# Substitutions in a minibinder directed at a cupin domain

The surface covered by the binder was a patch of β-strands and adjoining loops on the (S)-ureidoglycine aminohydrolase cupin domain-containing protein from Streptosporangiales. It combined small and nonpolar residues with acidic loop residues and an arginine on a strand. All structures and binding outcomes described here were computed, and none was measured experimentally.

Target sequence: MTMTHLEDAVTTQLPASTPKSTSLSDQREATLPVWSAGTVETGVWECEPGVFTTARNGSHEICQILAGSATLTGEDGQVVRLVPGSIVVLPDGWKGSWRVHESLRKTYVIVHVSRDDADNVRLAAKRLP

Starting minibinder, 85 residues: SSEKEKRFLFNVAKLFLQFIFEQHGLEDEAEALENAEDEEIVAAGADFFERMLEEAENGEEAEEVIESYERKKAFFEEDLLEALQ

This is the structural model for those sequences.
């Protein structure tokens, strides 16, 4: 088993940005995948100012904000402000919007709720009663 | 569409329009949207993108820009208006 190390997520260069499909304001985003195994993936992400929506389907997302700021508004009306150091968890089924005020950089951990979706059929078969 | 989906849609539309107004220096207009009725959000968005479309056509902007403004105007004028019913 070998560790994976990214020395500085705050300053690391991200790959070229691409259009963010859920943006209403033509934001671009960039993602640097760092590690994935089983039902878990993690990396660094950045997005331009603007407004986009999120609808989680089949996974939870844990975010820690590294730079910039945003306001999240859930479909239930909950509003939170995100700044560097903030942690926010978007559980499976969460829907809401992001208003990004300053270019937002975060780490993310995505946890898929099904191992079958994460390609581990052999393990699932062994654990069934 | 459910009432919850309608409310979410109009909240997103409001936030988007506030962002756009702020980018164009229309800070007072963006602030006024906070308390706007759904019908006022429709009208404000449709009117704004109609003006942007006219300016882009007069300025002979690229077809992509014109099509983008047409879609945004239609979002307010058609999609949101339908959701009010």
């Amino acid at each position: 088993m070998t560790m994976t190390h990214l020395e500085d997520a705050v300053t690391t260069q991200l790959p070229a940005s691409t259009p963010k499909s859920t943006s209403l304001s033509d934001q671009r985003e960039a993602t640097l995948p760092v590690w994935s195994a089983g039902t878990v993936e993690t990396g660094v992400w950045e997005c331009e100012p603007g407004v986009f929506t999120t609808a989680r389907n089949g996974s939870h997302e844990i975010c820690q904000i590294l730079a910039g700021s945003a306001t999240l508004t859930g479909e239930d009306g909950q509003v939170v402000r995100l700044v560097p150091g903030s942690i926010v968890v978007l559980p499976d089924g969460w829907k809401g919007s992001w208003r990004v005020h300053e270019s937002l950089r975060k780490t993310y951990v995505i946890v898929h709720v099904s191992r079958d979706d994460a390609d581990n059929v052999r393990l699932a078969a062994k654990r069934l009663p | 569409s459910s009432e919850k989906e309608k409310r979410f849609l109009f909240n997103v539309a409001k936030l988007f329009l506030q962002f756009i107004f702020e980018q164009h220096g229309l800070e007072d207009e963006a602030e006024a949207l906070e308390n706007a009725e759904d019908e006022e959000i429709v009208a404000a968005g449709a009117d704004f993108f109609e003006r942007m479309l006219e300016e882009a056509e007069n300025g002979e902007e690229a077809e992509e820009v014109i099509e983008s403004y047409e879609r945004k105007k239609a979002f307010f004028e058609e999609d949101l208006l339908e959701a009010l019913q």

Helix 1 of the binder supplied most of the starting interface. Its Phe8 lay against target Thr53, Glu75 and Gly96, while binder Val12, Leu15, Phe16 and Phe19 together covered target Leu24, Ser25, Pro49, Gly50, Val51 and Thr53. Salt bridges joined binder Glu22 to target Arg99, and binder Lys72, on helix 4, to target Asp26. Each trial made substitutions in the best design so far, initially this starting binder, and was judged against it.

(1) The substitutions p.Leu15Phe and p.Glu22Asp altered two residues of helix 1, which had touched target Val51 and paired with target Arg99, respectively. Predicted binding was far weaker, and no reliable complex emerged. The larger ring may have crowded the strands, or the shorter acid may have fallen short of the arginine, but the effects could not be separated.

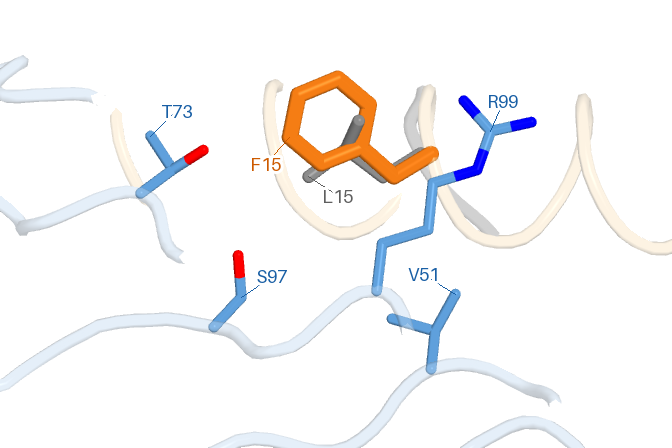
The p.Leu15Phe substitution, with the old side chain in gray, the new one in orange, and target Val51, Thr73, Ser97 and Arg99 in blue. Dashes in these pictures mark polar contacts in a single prediction; the discussion ignores those that don't recur across predictions.

(2) This trial combined p.Glu5Val, p.Phe19Leu and p.Glu22Asp. Binder Glu5 had grazed target Glu75, Phe19 had covered target Ser25, Pro49 and Gly50, and Glu22 had paired with target Arg99. The variant ranked far worse and could not be placed with confidence. Losing the broad ring and shortening the acid were both plausible causes.

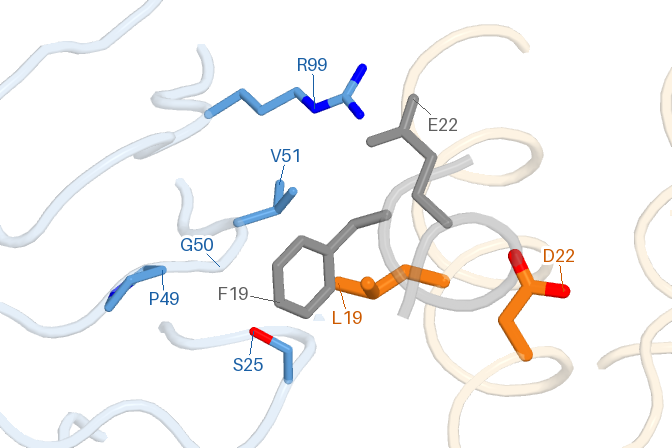
The p.Phe19Leu and p.Glu22Asp substitutions with target Ser25, Pro49, Gly50, Val51 and Arg99.

(3) Near the start of helix 1, p.Lys4Tyr replaced a lysine that rested against target Glu75. It was predicted to diminish binding greatly, and the binder's position became uncertain. A rigid aromatic ring may have suited this acidic loop less well than a flexible polar side chain.

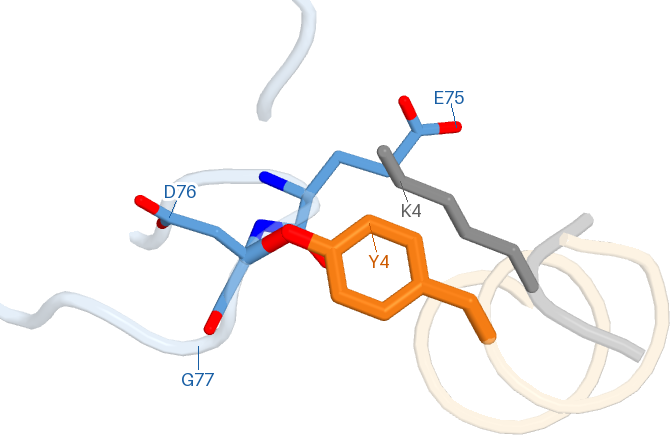
The p.Lys4Tyr substitution beside target Glu75, Asp76 and Gly77.

(4) The pair p.Lys4Pro and p.Glu5Phe changed that lysine and its neighbour, both next to target Glu75. The design came out far behind in the prediction, with no dependable contacts to examine. Proline lacks a backbone amide hydrogen and may have disturbed the helix, although the added phenylalanine could also have been responsible.

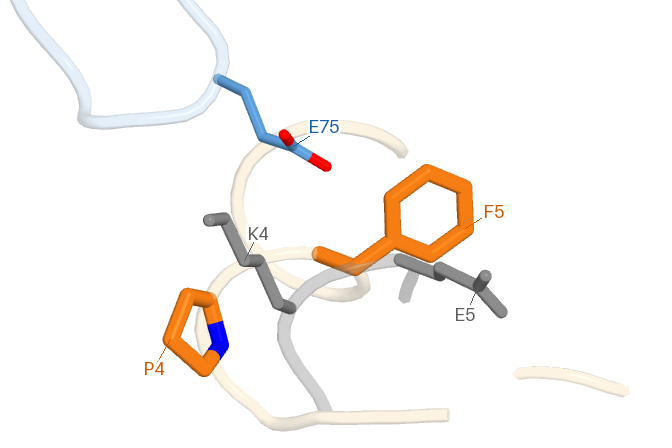
The p.Lys4Pro and p.Glu5Phe substitutions near target Glu75.

(5) In helix 1, p.Phe16Arg put a charged side chain where a ring had lain against target Leu24 and Ser25. It was predicted to weaken binding sharply, and no trustworthy arrangement was found. Burying a charge beside the target leucine was probably unfavorable.

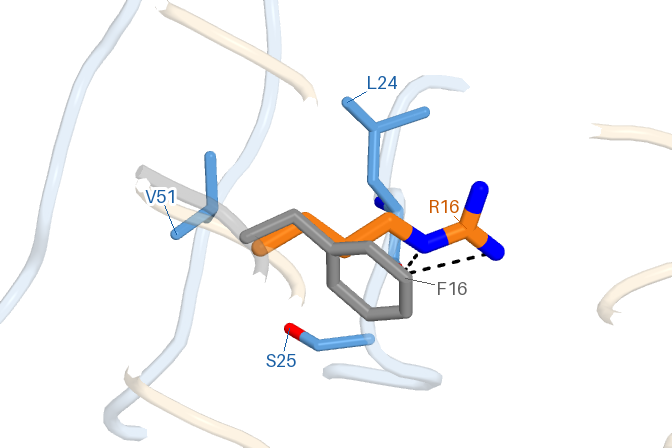
The p.Phe16Arg substitution with target Leu24, Ser25 and Val51.

(6) On helix 4, p.Phe75Tyr added a hydroxyl to a ring that had made no consistent target contact. It was predicted to boost binding and was carried forward. Binder Tyr75 now met target Leu24, and binder Phe8 gained contact with target Lys95. The slightly longer side chain may have helped helix 4 cover the leucine's loop.

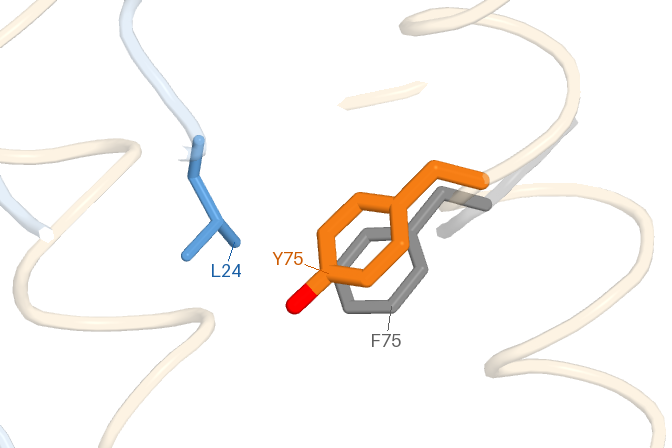
The p.Phe75Tyr substitution beside target Leu24.

(7) The substitutions p.Glu31Ala in helix 2, p.Glu37Thr in a loop and p.Leu84Gln in helix 4 involved residues without stable target contacts. The variant ranked about the same and was not retained. The new residues also stayed off the interface, which probably explained the result. Elsewhere, binder Arg71 gained a salt bridge to target Asp26, while binder Phe8 and Val12 lost contact with target Lys95 and Leu24, respectively.

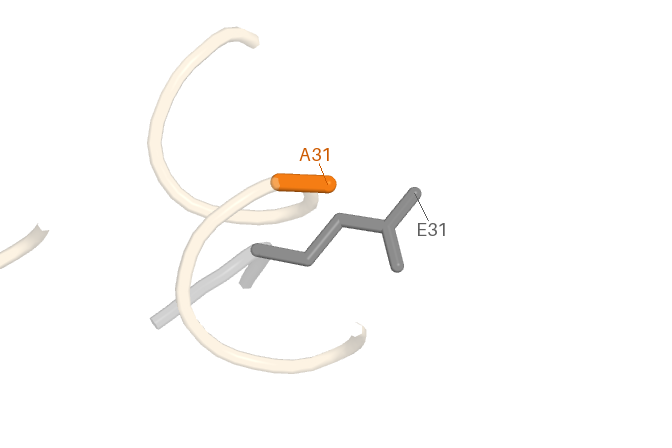
The p.Glu31Ala substitution, with no target residue close enough to be drawn.

(8) With p.Tyr75Val, a short, branched residue replaced the tyrosine that touched target Leu24. Predicted binding was much weaker, and the complex could not be modelled reliably. Since both phenylalanine and tyrosine had supported an interface, a large ring may have been needed to fill this space or brace the binder's helices.

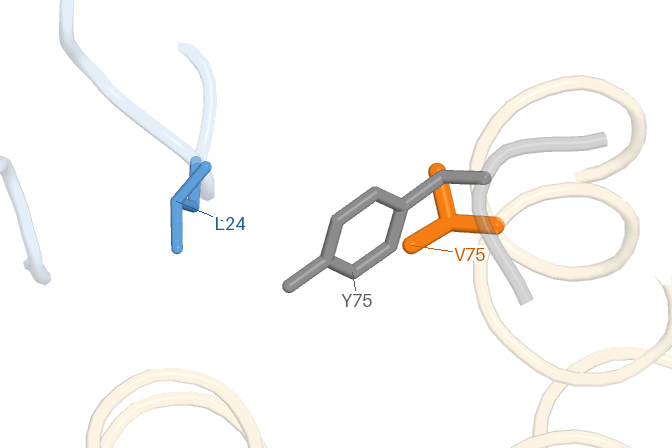
The p.Tyr75Val substitution beside target Leu24.

(9) Also on helix 4, p.Lys72Ile exchanged the salt-bridge partner of target Asp26 for a nonpolar residue. This design ranked far worse and had no well-defined placement. Isoleucine could offer the aspartate neither a countercharge nor a side-chain hydrogen bond, a likely reason for the result.

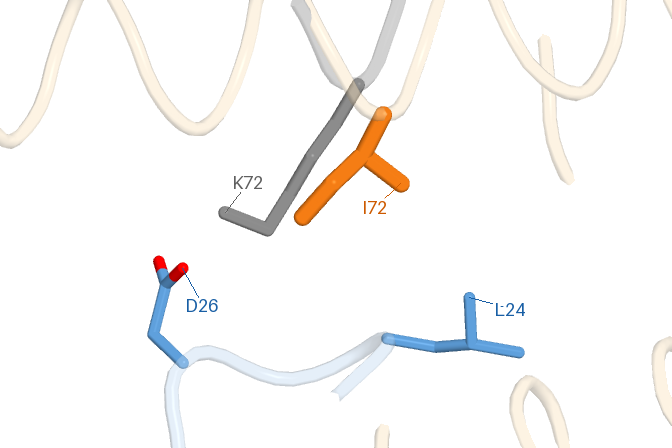
The p.Lys72Ile substitution with target Leu24 and Asp26.

(10) The substitution p.Phe8Tyr modified the helix 1 ring lying on target Glu75, Lys95 and Gly96. Predicted binding was essentially unchanged, so phenylalanine stayed. Binder Tyr8 touched target Glu75 and Gly96 and formed a hydrogen bond to the glycine's backbone, while binder Arg71 paired with target Asp26. These gains may have been offset by losing the ring's contact with target Lys95 and that of binder Val12 with target Leu24.

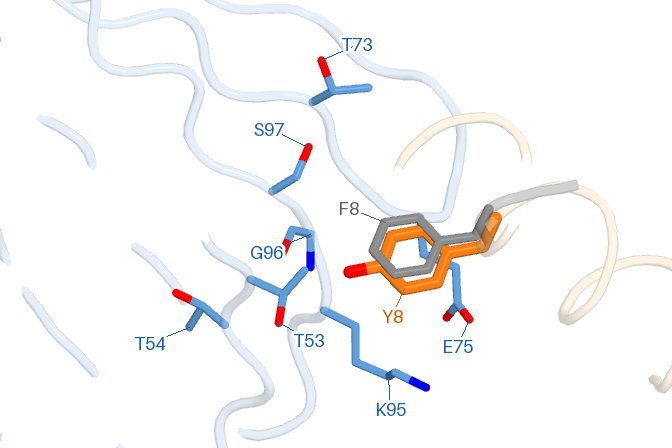
The p.Phe8Tyr substitution among target residues including Glu75, Lys95 and Gly96.

(11) This trial joined p.Phe16Ala, at the contact with target Leu24 and Ser25, to p.Lys72Glu, at the salt bridge with target Asp26. The pair was predicted to diminish binding severely, leaving no credible model of the complex. Alanine may have left a cavity and glutamate may have repelled the aspartate, but neither was tested alone.

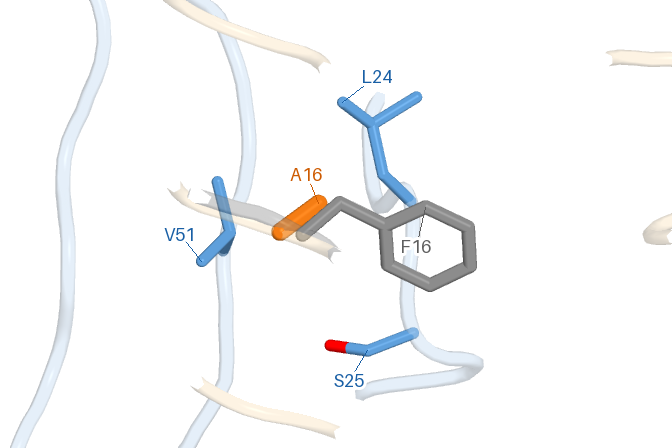
The p.Phe16Ala substitution with target Leu24, Ser25 and Val51.

(12) The substitution p.Phe8His changed the ring on target Glu75, Lys95 and Gly96, while p.Met52Lys changed a helix 3 residue outside the interface. The variant came out behind in the prediction. Binder His8 kept target Glu75 and Gly96 but not Lys95, binder Lys52 made no lasting contact, and binder Val12 lost target Leu24. The smaller, more polar ring may have packed less well, or the lysine may have unsettled the binder's fold.

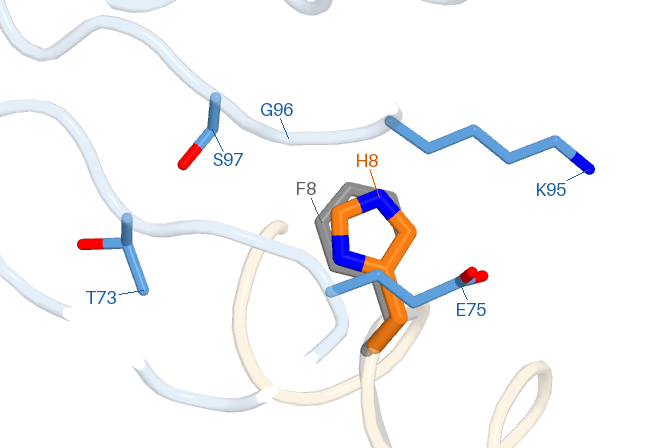
The p.Phe8His substitution with target Thr73, Glu75, Lys95, Gly96 and Ser97.

(13) The pair p.Glu5Asp and p.Leu15Ala shortened two helix 1 side chains. In the best design so far, Glu5 only brushed target Glu75, and Leu15 only brushed target Val51, Ser97 and Arg99. The variant came out level in the prediction and was set aside. Binder Ala15 settled against target Val51 and binder Gln18 hydrogen-bonded to target Arg99, but binder Asp5 put a like charge near target Glu75. Leucine's bulk appeared dispensable, although opposing effects may have cancelled.

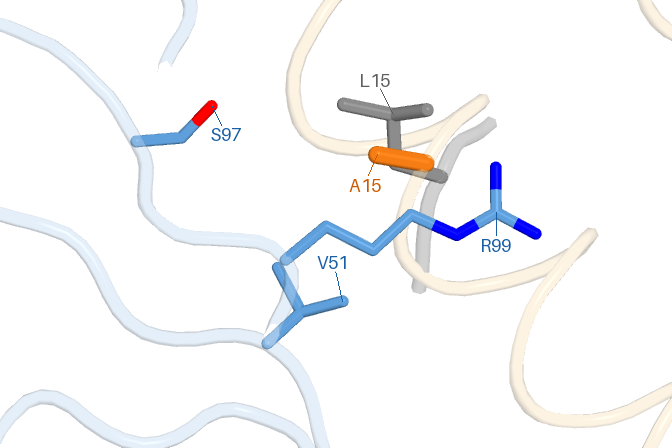
The p.Leu15Ala substitution with target Val51, Ser97 and Arg99.

(14) Here p.Phe8Leu replaced the ring on target Glu75, Lys95 and Gly96, and p.Phe16Trp enlarged the one on target Leu24 and Ser25. Predicted binding was far weaker, with no confidently located interface. Leucine may have covered the flat surface at the glycine poorly, or tryptophan may have been too large for its site.

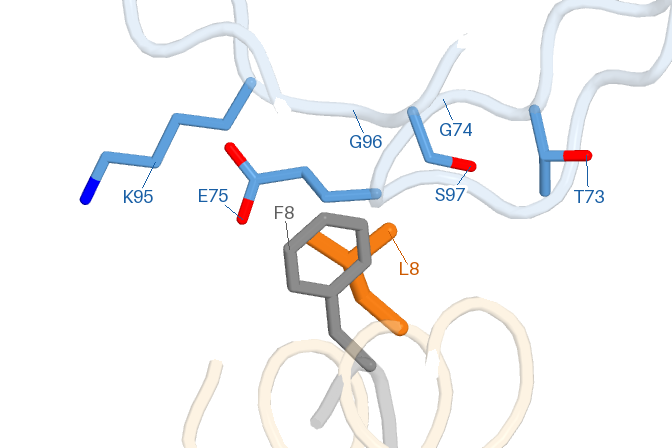
The p.Phe8Leu substitution among target residues including Gly74, Glu75, Lys95 and Gly96.

(15) The single substitution p.Phe19Thr changed the helix 1 residue covering target Ser25, Pro49 and Gly50. The design ranked far worse, and its contacts could not be assigned reliably. Proline and glycine offer a surface well suited to an aromatic face, which a small polar threonine probably could not span.

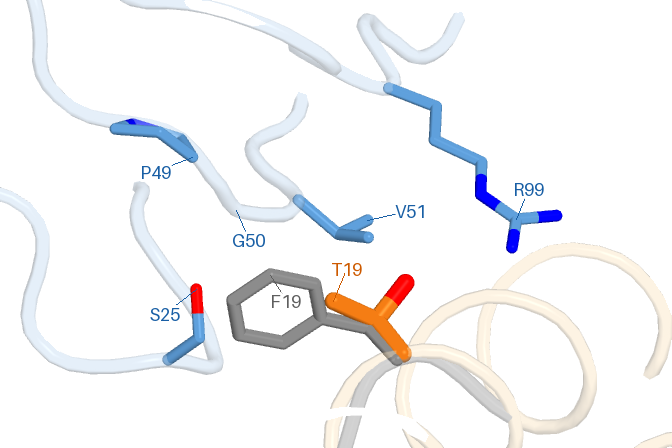
The p.Phe19Thr variant laid onto the earlier design's pose, with target Ser25, Pro49, Gly50, Val51 and Arg99.

(16) This trial combined p.Lys4Gln, p.Glu5Lys and p.Phe16Leu. Binder Lys4 had rested on target Glu75, Glu5 had grazed it, and Phe16 had covered target Leu24 and Ser25. Together the substitutions were predicted to strengthen binding, and all three were kept. Binder Gln4 touched target Glu75 and Asp76 and hydrogen-bonded to the glutamate's backbone, Lys5 only just reached that glutamate, and Leu16 preserved the old ring's contacts. Binder Phe8 gained target Gly74 and Ser97 but lost Lys95, binder Leu15 closed onto target Arg99, and binder Val12 lost target Leu24. The hydrogen bond, the removal of an acid near an acidic loop, or closer seating of the helix could each have contributed.

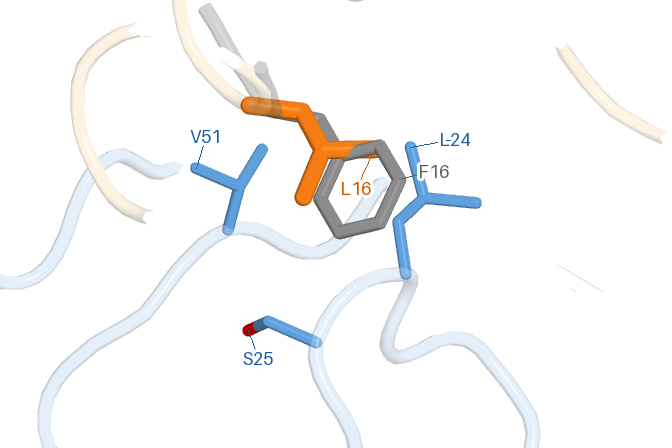
The p.Phe16Leu substitution with target Leu24, Ser25 and Val51.

(17) The substitution p.Leu15Asp replaced the leucine now lying against target Arg99, while p.Asp38Asn changed a helix 3 residue with no regular target contact. The design ranked better, and both were retained. Binder Asp15 kept the contact with the arginine and added a salt bridge, whereas binder Asn38 remained off the interface. The new charge pair was the likelier explanation, though it was not isolated.

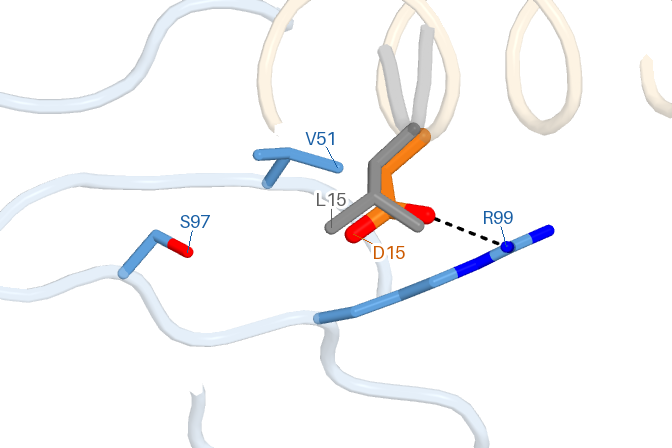
The p.Leu15Asp substitution with target Val51, Ser97 and Arg99.

The design from trial 17 was the best overall. It carried p.Lys4Gln, p.Glu5Lys, p.Leu15Asp, p.Phe16Leu, p.Asp38Asn and p.Phe75Tyr, ranked far better than the starting binder, and had a confidently predicted interface.

Final sequence: SSEQKKRFLFNVAKDLLQFIFEQHGLEDEAEALENAENEEIVAAGADFFERMLEEAENGEEAEEVIESYERKKAYFEEDLLEALQ

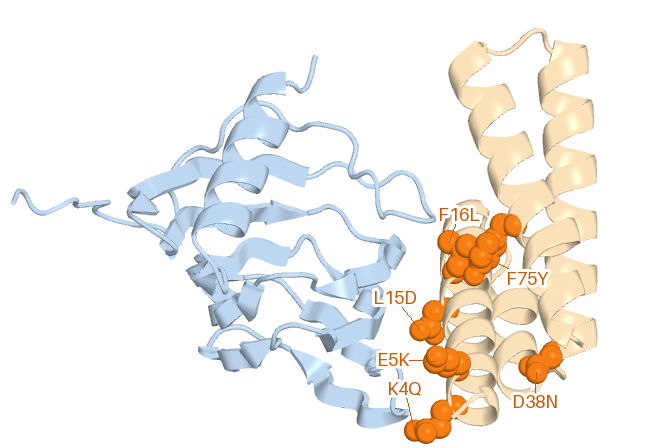
The whole final complex, with the target in pale blue, the binder in pale orange, and side chains that differ from the start as orange spheres.

The predictions favored nonpolar packing along helix 1, supported by complementary charges. Binder position 8 suited phenylalanine, or about equally tyrosine, over target Glu75 and Gly96, and position 19 suited phenylalanine over target Pro49 and Gly50. Binder position 16 accepted leucine or phenylalanine beside target Leu24. In the final model, binder Asp15, Gln18 and Glu22 engaged target Arg99, while binder Ser68, Arg71 and Lys72 engaged target Asp26, each group combining salt bridges with hydrogen bonding. Flexible polar residues at binder positions 4 and 5 and tyrosine at binder position 75 were also favored, although of these only Lys5 appeared among the final contacts, against target Glu75.

Single substitutions argued against tyrosine at binder position 4, arginine at 16, threonine at 19, isoleucine at 72 and valine at 75. Shortening binder Glu22 was also suspect, but was tested only in combination. Overall, the predictions favored keeping flat rings over the target's glycines, a nonpolar side chain beside its Leu24, and opposite charges within reach of its Arg99 and Asp26.